Designing an antibody Fv against a KTSC domain-containing protein

The target is a KTSC domain-containing protein from Pseudomonadota.

Target sequence: MDRQSVVSSNLAEVGYDPNLETLEVQFKSGGIYQYFNVPAFMYERLMSADSLGRFFNTEIKGHYPEAKV

Starting VH and VL, each numbered sequentially: VH: EVQLVESGGGLVKPGGSLKLSCAASGFTVNTAWMSWVRQTPEKRLEWVAMILSILGFTYYPDSVKGRFTISRDNAKNTLYLQMSSLRSEDTAMYYCARQNNKYFFEYWGQGTLVTVSS VL: DIQMTQSPASQSASLGESVTITCLASQTDEKYFAWYQQKPGKSPQLLIYAASNLMDGVPSRFSGSGSGTKFSFKISSLQAEDFVSYYCQQSVGWRLTFGGGTKLEIK

Predicted starting complex, target first:
């Protein structure tokens, strides 16, 4: 999945496929994870958040099915 | 300075159609989440349409879904609300509003009045 | 359907008094809760965002609080210009809902 670099202490890159409703995150620790059933409005909230890392940890992590890539 | 100016309101018969416009200045409409919010004669505020900035996805409450369409023209820096199958309960002052990604309406236009009456 | 109950619908008070307006909301995070003021003949204006944060230029006599399903808005030491209408607003997912409003009237 195509990803873009982000400004975050924890996240390195973020990608989103609106047809699959799948968020893909590369962490600065090196892991790549996919999060499923993430609606488009949640992706836009993440990408516009004051802290992407905090938003991710509070609103996405643990709220959507995930798989390590 | 952010400004929003609505137009296109008026009197329309039930079952009719009307297209509202919102001319924006001080920002580009596709860089912000934009909404239409109406205020009924009873002074109730109702959100009726939203368009996302990045992906342009649109959302509607059940009360207007299938009858109202929000759109934007980035070249004209203008937001639209196409209304069809209008009912008397659609009578309201219609506001164009700019919001942040947390759905707070920071900027509002002055409103345009829509009256649906026989 | 998202339901929200704002109370009271109207409230009379005197200058210098304090008033509290309450919204019983759906299960929402305080991050997605806001309060608006509307003067007669004007569009609403955002006063408080994320339940408790004052917008720039809002006097400190205004405050908000709450979490979960109960949110409160307080005006301390009422001034003449405060006797207008107030609305709460929540977001649950992409759905936005306003309270029914509170009209504040001078005694």
């Amino acid at each position: 999945m195509d990803r873009q670099s982000v400004v975050s202490s924890n996240l390195a890159e973020v990608g989103y496929d609106p047809n699959l409703e799948t968020l893909e995150v590369q962490f600065k620790s090196g892991g790549i994870y996919q999060y499923f059933n993430v609606p488009a409005f949640m992706y836009e909230r993440l990408m516009s958040a004051d802290s992407l890392g905090r938003f991710f940890n509070t609103e996405i992590k643990g709220h959507y099915p995930e798989a390590k890539v | 300075e952010v400004q929003l100016v609505e137009s296109g309101g008026g009197l329309v018969k039930p079952g009719g159609s009307l297209k509202l416009s919102c001319a924006a200045s001080g920002f580009t409409v596709n860089t912000a989440w934009m909404s239409w919010v109406r205020q009924t004669p009873e002074k109730r505020l109702e959100w009726v349409a939203m368009i996302l900035s990045i992906l342009g996805f649109t959302y509607y409450p059940d009360s207007v879904k299938g009858r109202f369409t929000i759109s934007r023209d980035n070249a004209k820096n203008t937001l639209y609300l196409q209304m069809s199958s209008l009912r008397s309960e659609d009578t309201a002052m219609y506001y164009c509003a700019r919001q942040n990604n947390k759905y707070f309406f920071e900027y509002w236009g002055q409103g345009t009045l829509v009256t649906v009456s026989s | 359907d998202i339901q929200m109950t704002q109370s009271p619908a109207s409230q009379s008070a005197s200058l210098g008094e304090s008033v509290t307006i309450t919204c019983l909301a759906s299960q929402t995070d305080e991050k997605y809760f806001a309060w608006y003021q509307q003067k007669p003949g004007k569009s609403p204006q955002l006063l408080i965002y994320a339940a408790s944060n004052l917008m720039d230029g809002v006097p400190s006599r205004f405050s908000g609080s709450g979490s979960g399903t109960k949110f409160s808005f307080k005006i301390s030491s009422l001034q003449a210009e405060d006797f207008v209408s107030y609305y709460c607003q929540q977001s649950v997912g992409w759905r936005l809902t306003f309270g029914g409003g509170t009209k504040l009237e001078i005694k």

All structures and binding outcomes here are computed by a model, and none is measured.

What happens when VH L52K, VH L55I and VL S91D are made together? VH Leu52 rests against target Ala40, Phe41 and Glu44. VH Leu55 meets target Tyr16 and Ala40, with a backbone hydrogen bond to Glu44, and VL Ser91 grazes target Arg45.

Result: The mutant is less likely to bind, by the model, so the starting design remains the current lead. No reliable pose emerges. A charge in a largely nonpolar contact may be costly, but the three replacements cannot be separated.

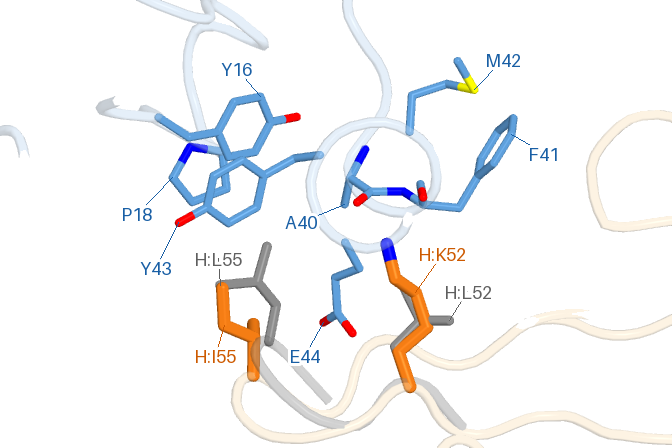
VH L55I and L52K overlaid on the lead's pose near target Tyr16, Ala40, Phe41 and Glu44, with old side chains gray, new ones orange and the target blue. The close-ups each come from a single predicted structure, whose polar contacts are dashed; the text goes by what most predictions agree on, which may be fewer bonds.

What does VH L52F do alone, putting a ring where leucine touches target Ala40, Phe41 and Glu44?

Result: The modelled interface deteriorates, and leucine stays. The model cannot place this mutant with confidence. Both residues are hydrophobic, so the ring's size or shape is the likely difficulty.

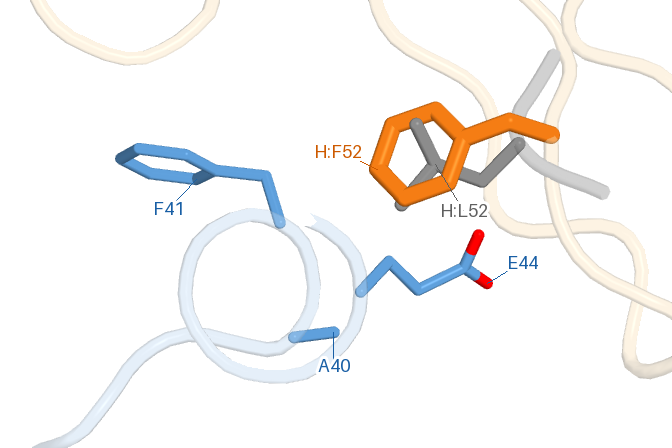
VH L52F overlaid on the lead's pose beside target Ala40, Phe41 and Glu44.

VH Tyr59 leans against target Phe41. How does Y59K fare?

Result: By the model, binding is less likely, and the replacement is dropped. Its contacts are uncertain, but a flexible, charged lysine is plausibly a poorer neighbour for Phe41 than another aromatic ring.

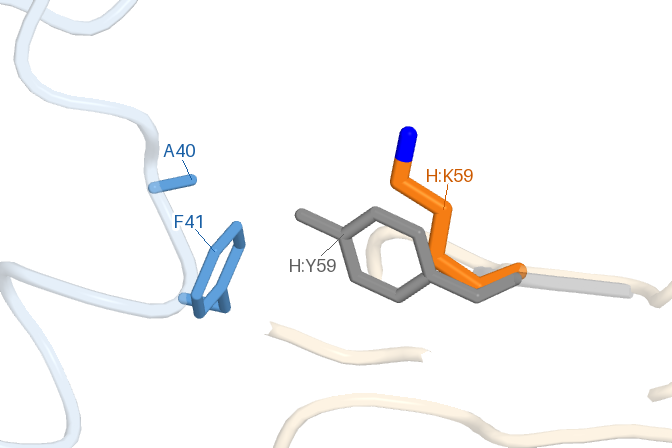
VH Y59K overlaid on the lead's pose near target Ala40 and Phe41.

What follows from VH S53R, F57G and Y103F together? Ser53 hydrogen-bonds to target Glu44 through backbone and side chain, Phe57 covers target Pro18 and Ala40, and Tyr103 lies against target Arg45.

Result: The modelled interface deteriorates and the current lead stands. There is no dependable pose to inspect. Glycine cannot cover a nonpolar patch as a ring does, which may contribute.

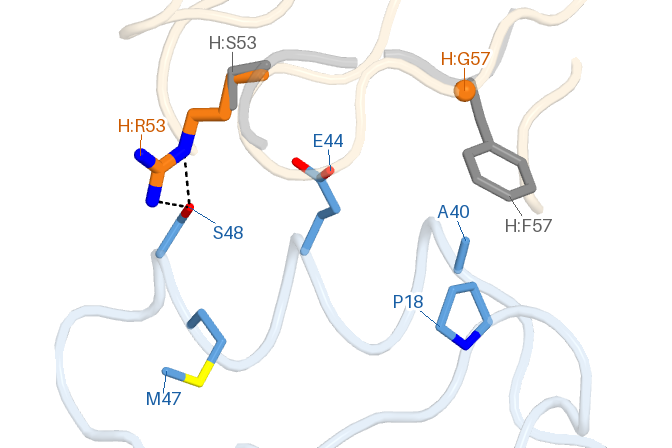
VH S53R and F57G with target Pro18, Ala40, Glu44 and Ser48.

How does the design respond to VH L52E with VL D29E and Y32F? VH Leu52 contacts target Ala40, Phe41 and Glu44. VL Asp29 sits near the like-charged target Glu59, while VL Tyr32 hydrogen-bonds to that glutamate and touches target Arg45.

Result: This mutant is less likely to bind, by the model, and is set aside. Its position on the target is unresolved. Repulsion from Glu44 and loss of the tyrosine hydroxyl are both possible causes.

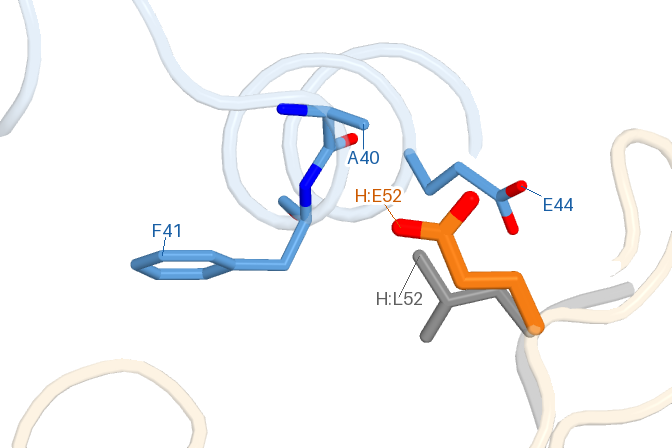
VH L52E overlaid on the lead's pose beside target Ala40, Phe41 and Glu44.

What if VH L52F comes with VH I54L and VL Y32D? Leu52 lies on target Ala40, Phe41 and Glu44, Ile54 touches Glu44 and bonds to it through its backbone, and Tyr32 engages target Arg45 and Glu59.

Result: The current lead holds, as the modelled interface deteriorates. No trustworthy pose is found. L52F is unfavourable by itself, and an aspartate near Glu59 could add repulsion.

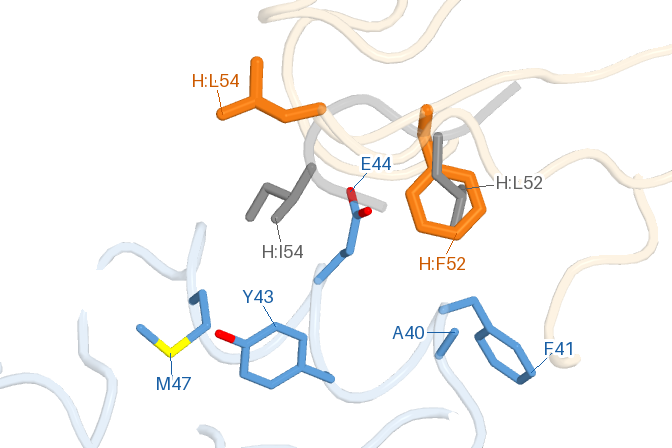
VH L52F and I54L overlaid on the lead's pose near target Phe41, Glu44 and Met47.

What does VH Y103F do alone, removing the hydroxyl from the ring that touches target Arg45?

Result: The mutant is about as likely to bind, by the model, and is not adopted. The ring now meets target Phe41 instead. VH Leu55 loses target Ala40 and VH Asn101 loses its bond to the Arg45 backbone, but VL Asp29 no longer sits close to target Glu59. These shifts may cancel out.

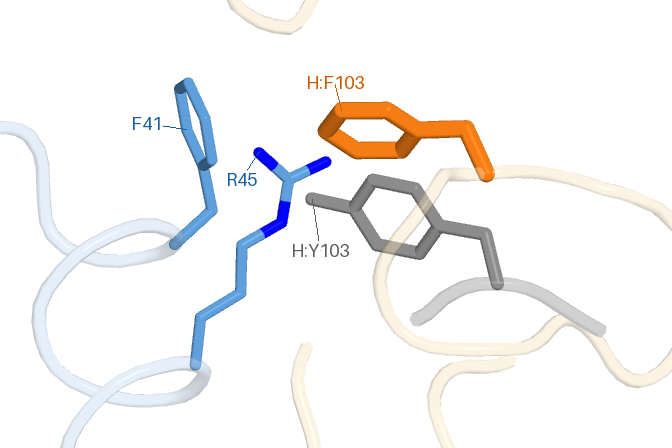
VH Y103F with target Phe41 and Arg45.

How do VH S53A, N101D and K102Y perform together? Ser53 hydrogen-bonds to target Glu44, Asn101 hydrogen-bonds to target Arg45 and touches Ser48, and Lys102 has no lasting contact.

Result: The model makes binding less likely, and none is kept. Without a settled pose the cause is unclear, although both alanine and aspartate give up a side-chain hydrogen-bond donor.

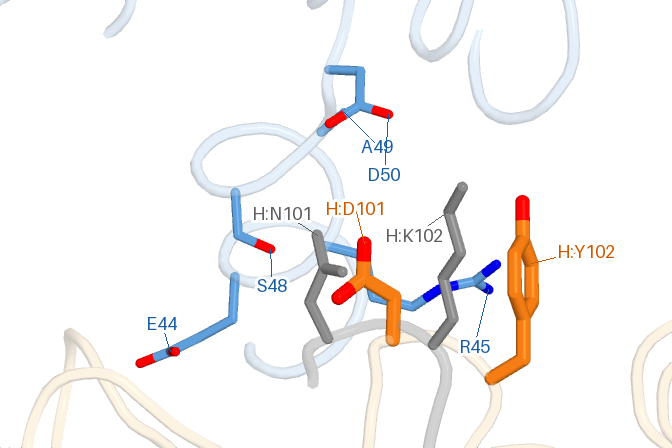
VH N101D and K102Y with target Arg45, Ser48, Ala49 and Asp50.

What about VH S53A, I54F and G56Y? All three positions adjoin target Glu44: Ser53 and the Ile54 backbone hydrogen-bond to it, and Gly56 just brushes it.

Result: The modelled interface deteriorates, leaving the current lead unchanged. The mutant has no well-defined placement. The added rings might crowd or reshape the loop that holds Glu44.

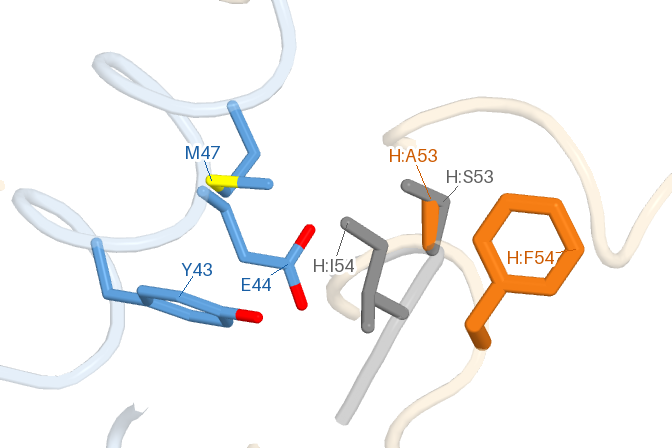
VH I54F and S53A overlaid on the lead's pose near target Tyr43, Glu44 and Met47.

What comes of VH S53K and Y103F with VL G93T? Ser53 hydrogen-bonds to target Glu44, Tyr103 rests on target Arg45, and Gly93 only skims target Phe41 and Arg45.

Result: The modelled interface improves greatly, and this mutant becomes the current lead. VH Lys53 keeps the backbone bond to Glu44 and hydrogen-bonds to target Ser48. VH Phe103 touches both Phe41 and Arg45, and VL Thr93 settles against Phe41. The backbones of VH Lys102 and VL Ser91 gain bonds to Arg45, while VH Asn101 loses part of its contact there and VH Trp33 trades Arg45 for Ser48. Fuller enclosure of Phe41 and the new hydrogen bonds probably help, though no single replacement can take the credit.

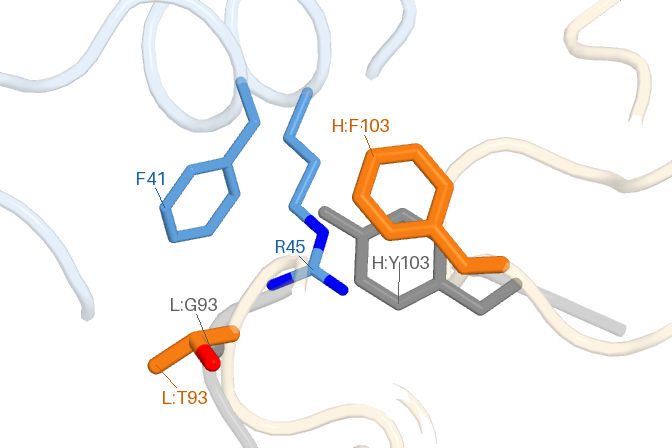
VH Y103F and VL G93T with target Phe41 and Arg45.

How do VH K53F and F57Y with VL S91H compare? Lys53 hydrogen-bonds to target Glu44 and Ser48, Phe57 covers target Pro18 and Ala40, and the Ser91 backbone bonds to target Arg45.

Result: Binding is far less likely, by the model, so all three are discarded. VH Phe53 touches Ser48 without a hydrogen bond, and VH Tyr57 loses Pro18. VL His91 adds a side-chain bond to Arg45, but VH Asn101 loses its bonds to Arg45 and Ser48. Disruption of this polar network may outweigh the gain.

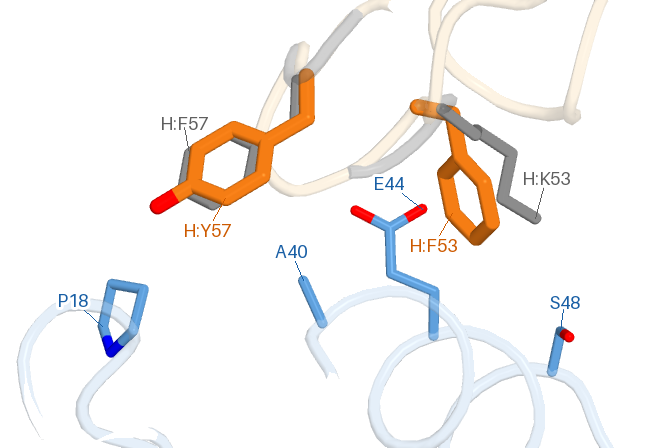
VH K53F and F57Y with target Pro18, Ala40, Glu44 and Ser48.

VH Leu55 nestles against target Tyr16, Ala40 and Glu44. What is the effect of L55K?

Result: The modelled interface deteriorates sharply, and leucine is retained. Lysine preserves the backbone bond to Glu44, but its side chain meets target Tyr43 in place of the former partners. The position appears to need hydrophobic packing as well as that bond.

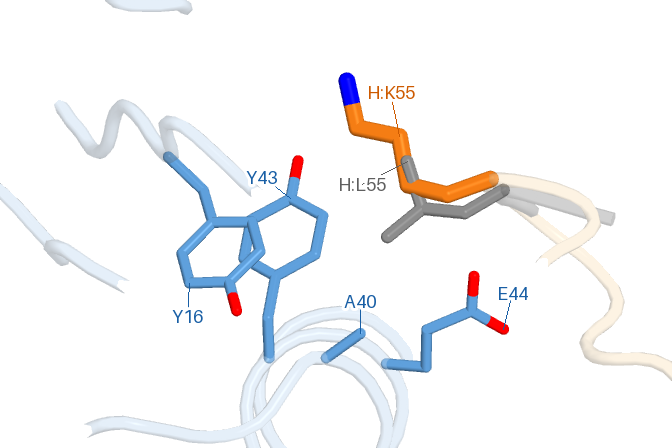
VH L55K with target Tyr16, Ala40, Tyr43 and Glu44.

What happens with VH Y59N and F103L plus VL Y32S? Tyr59 now only grazes target Ala40 and Phe41, Phe103 contacts target Phe41 and Arg45, and Tyr32 lies against target Arg45 and Glu59, hydrogen-bonding to the latter.

Result: By the model, the mutant is much less likely to bind, and it goes no further. None of the new residues holds a steady contact, and VH Asn101 and Lys102 lose their backbone bonds to Arg45. The smaller side chains probably fall short of the target, though their separate effects are unknown.

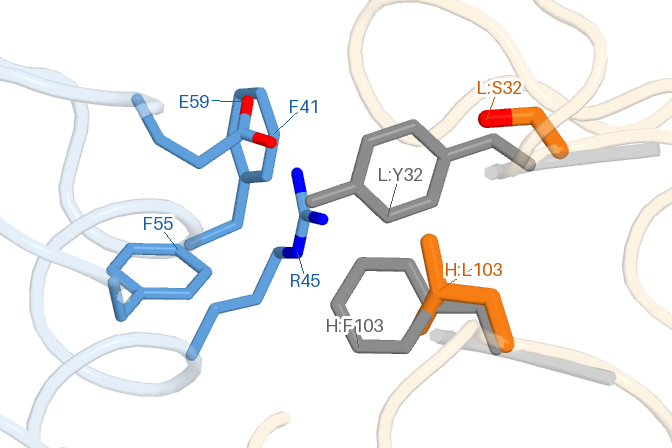
VL Y32S and VH F103L with target Phe41, Arg45, Phe55 and Glu59.

VH Asn101 bonds through its backbone to target Arg45 and through its side chain to the backbone of target Ser48. What does N101Y change?

Result: The modelled interface improves, making this the current lead. Tyrosine keeps the Arg45 bond and spreads across target Arg45, Ser48, Ala49 and Phe55. The broader contact seems to more than repay the lost side-chain bond.

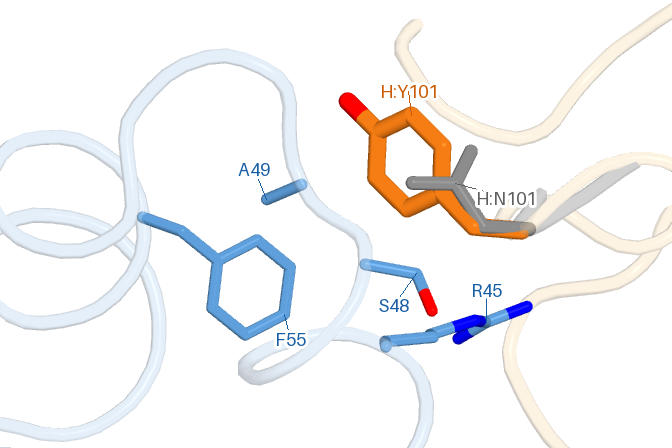
VH N101Y with target Arg45, Ser48, Ala49 and Phe55.

How does VH K53V fare, where lysine hydrogen-bonds to target Ser48 and, through its backbone, to Glu44?

Result: The mutant is less likely to bind, by the model, so lysine stays. Valine retains only the backbone bond. This suggests that lysine's reach and polar tip are useful here.

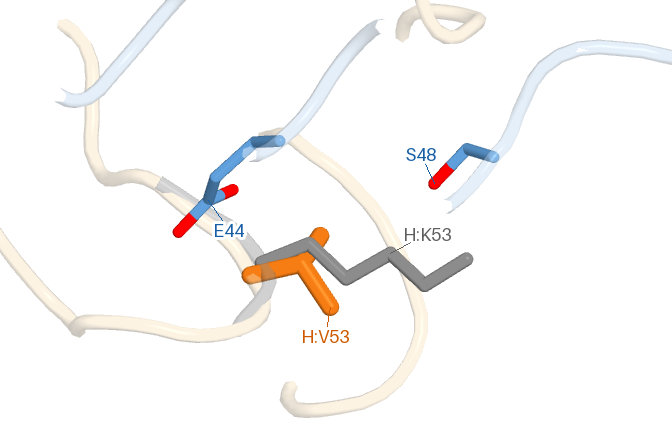
VH K53V with target Glu44 and Ser48.

VH Trp33 touches target Glu44 and Ser48 and hydrogen-bonds to Glu44. What does W33F do?

Result: Binding becomes more likely, by the model, and the mutant takes over as the current lead. Phenylalanine keeps both contacts without the hydrogen bond, while VH Ile54 reaches target Met47 and VH Leu55 reaches target Tyr43. The smaller ring may let the neighbouring loop settle closer.

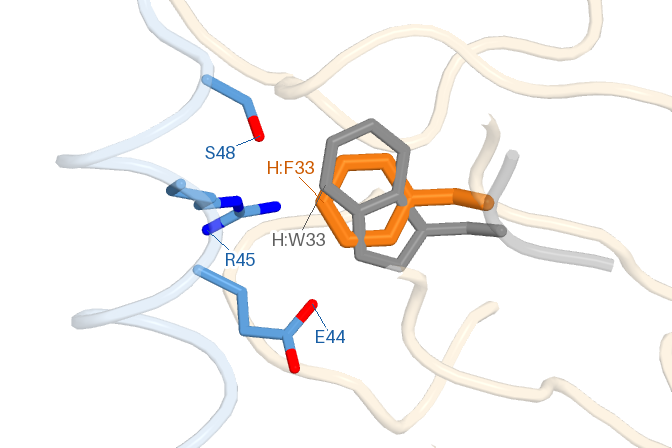
VH W33F with target Glu44, Arg45 and Ser48.

What is the effect of VH F103W, enlarging the ring that meets target Phe41 and Arg45?

Result: The modelled interface deteriorates, and phenylalanine is kept. Tryptophan has the same partners, while VH Leu52 loses target Ala40. Extra bulk may shift the fit, but the contacts offer little explanation.

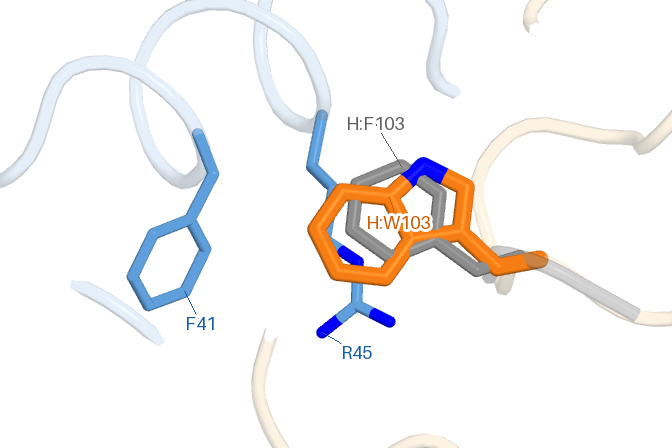
VH F103W with target Phe41 and Arg45.

The best design overall carries VH W33F, S53K, N101Y and Y103F with VL G93T. By the model, it is far more likely to bind than the starting design, and its interface is confidently predicted.

Final sequences: VH: EVQLVESGGGLVKPGGSLKLSCAASGFTVNTAFMSWVRQTPEKRLEWVAMILKILGFTYYPDSVKGRFTISRDNAKNTLYLQMSSLRSEDTAMYYCARQNYKFFFEYWGQGTLVTVSS VL: DIQMTQSPASQSASLGESVTITCLASQTDEKYFAWYQQKPGKSPQLLIYAASNLMDGVPSRFSGSGSGTKFSFKISSLQAEDFVSYYCQQSVTWRLTFGGGTKLEIK

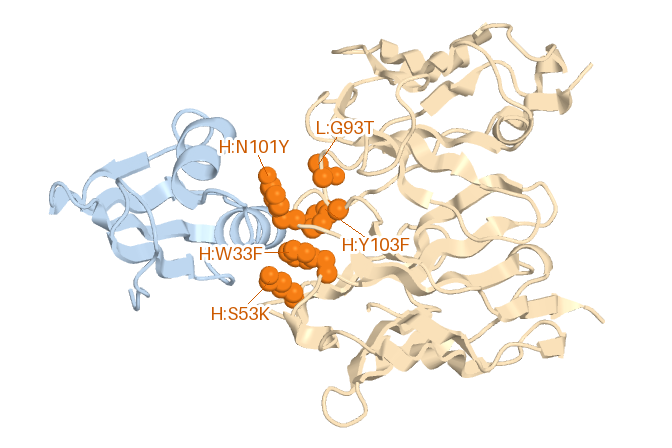
The whole final complex, with the target pale blue, the binder pale orange and side chains that differ from the start as orange spheres.

What does this target want from a binder? The predictions favor backbone hydrogen bonds to target Glu44 and Arg45, surrounded by hydrophobic and aromatic side chains. VH residues 53 to 55 hold Glu44, while VH 101 and 102 and VL 91 and 92 hold Arg45. VH Leu52 and Phe103 join VL Thr93 and Trp94 around target Phe41, and VH Leu55 and Phe57 cover target Tyr16, Pro18 and Ala40. VL Lys31 and Tyr32 offer target Glu59 a salt bridge and a hydrogen bond.

Single replacements in VH favor phenylalanine over tryptophan at 33 and 103, leucine at 52 and 55, lysine's long polar side chain at 53, and tyrosine's broad ring at 101. They argue against phenylalanine at 52, valine at 53 and lysine at 55 or 59. Less certainly, because the evidence comes from combined replacements, the predictions also disfavor a charge at VH 52 and the removal of rings from VH 57, VH 103 or VL 32.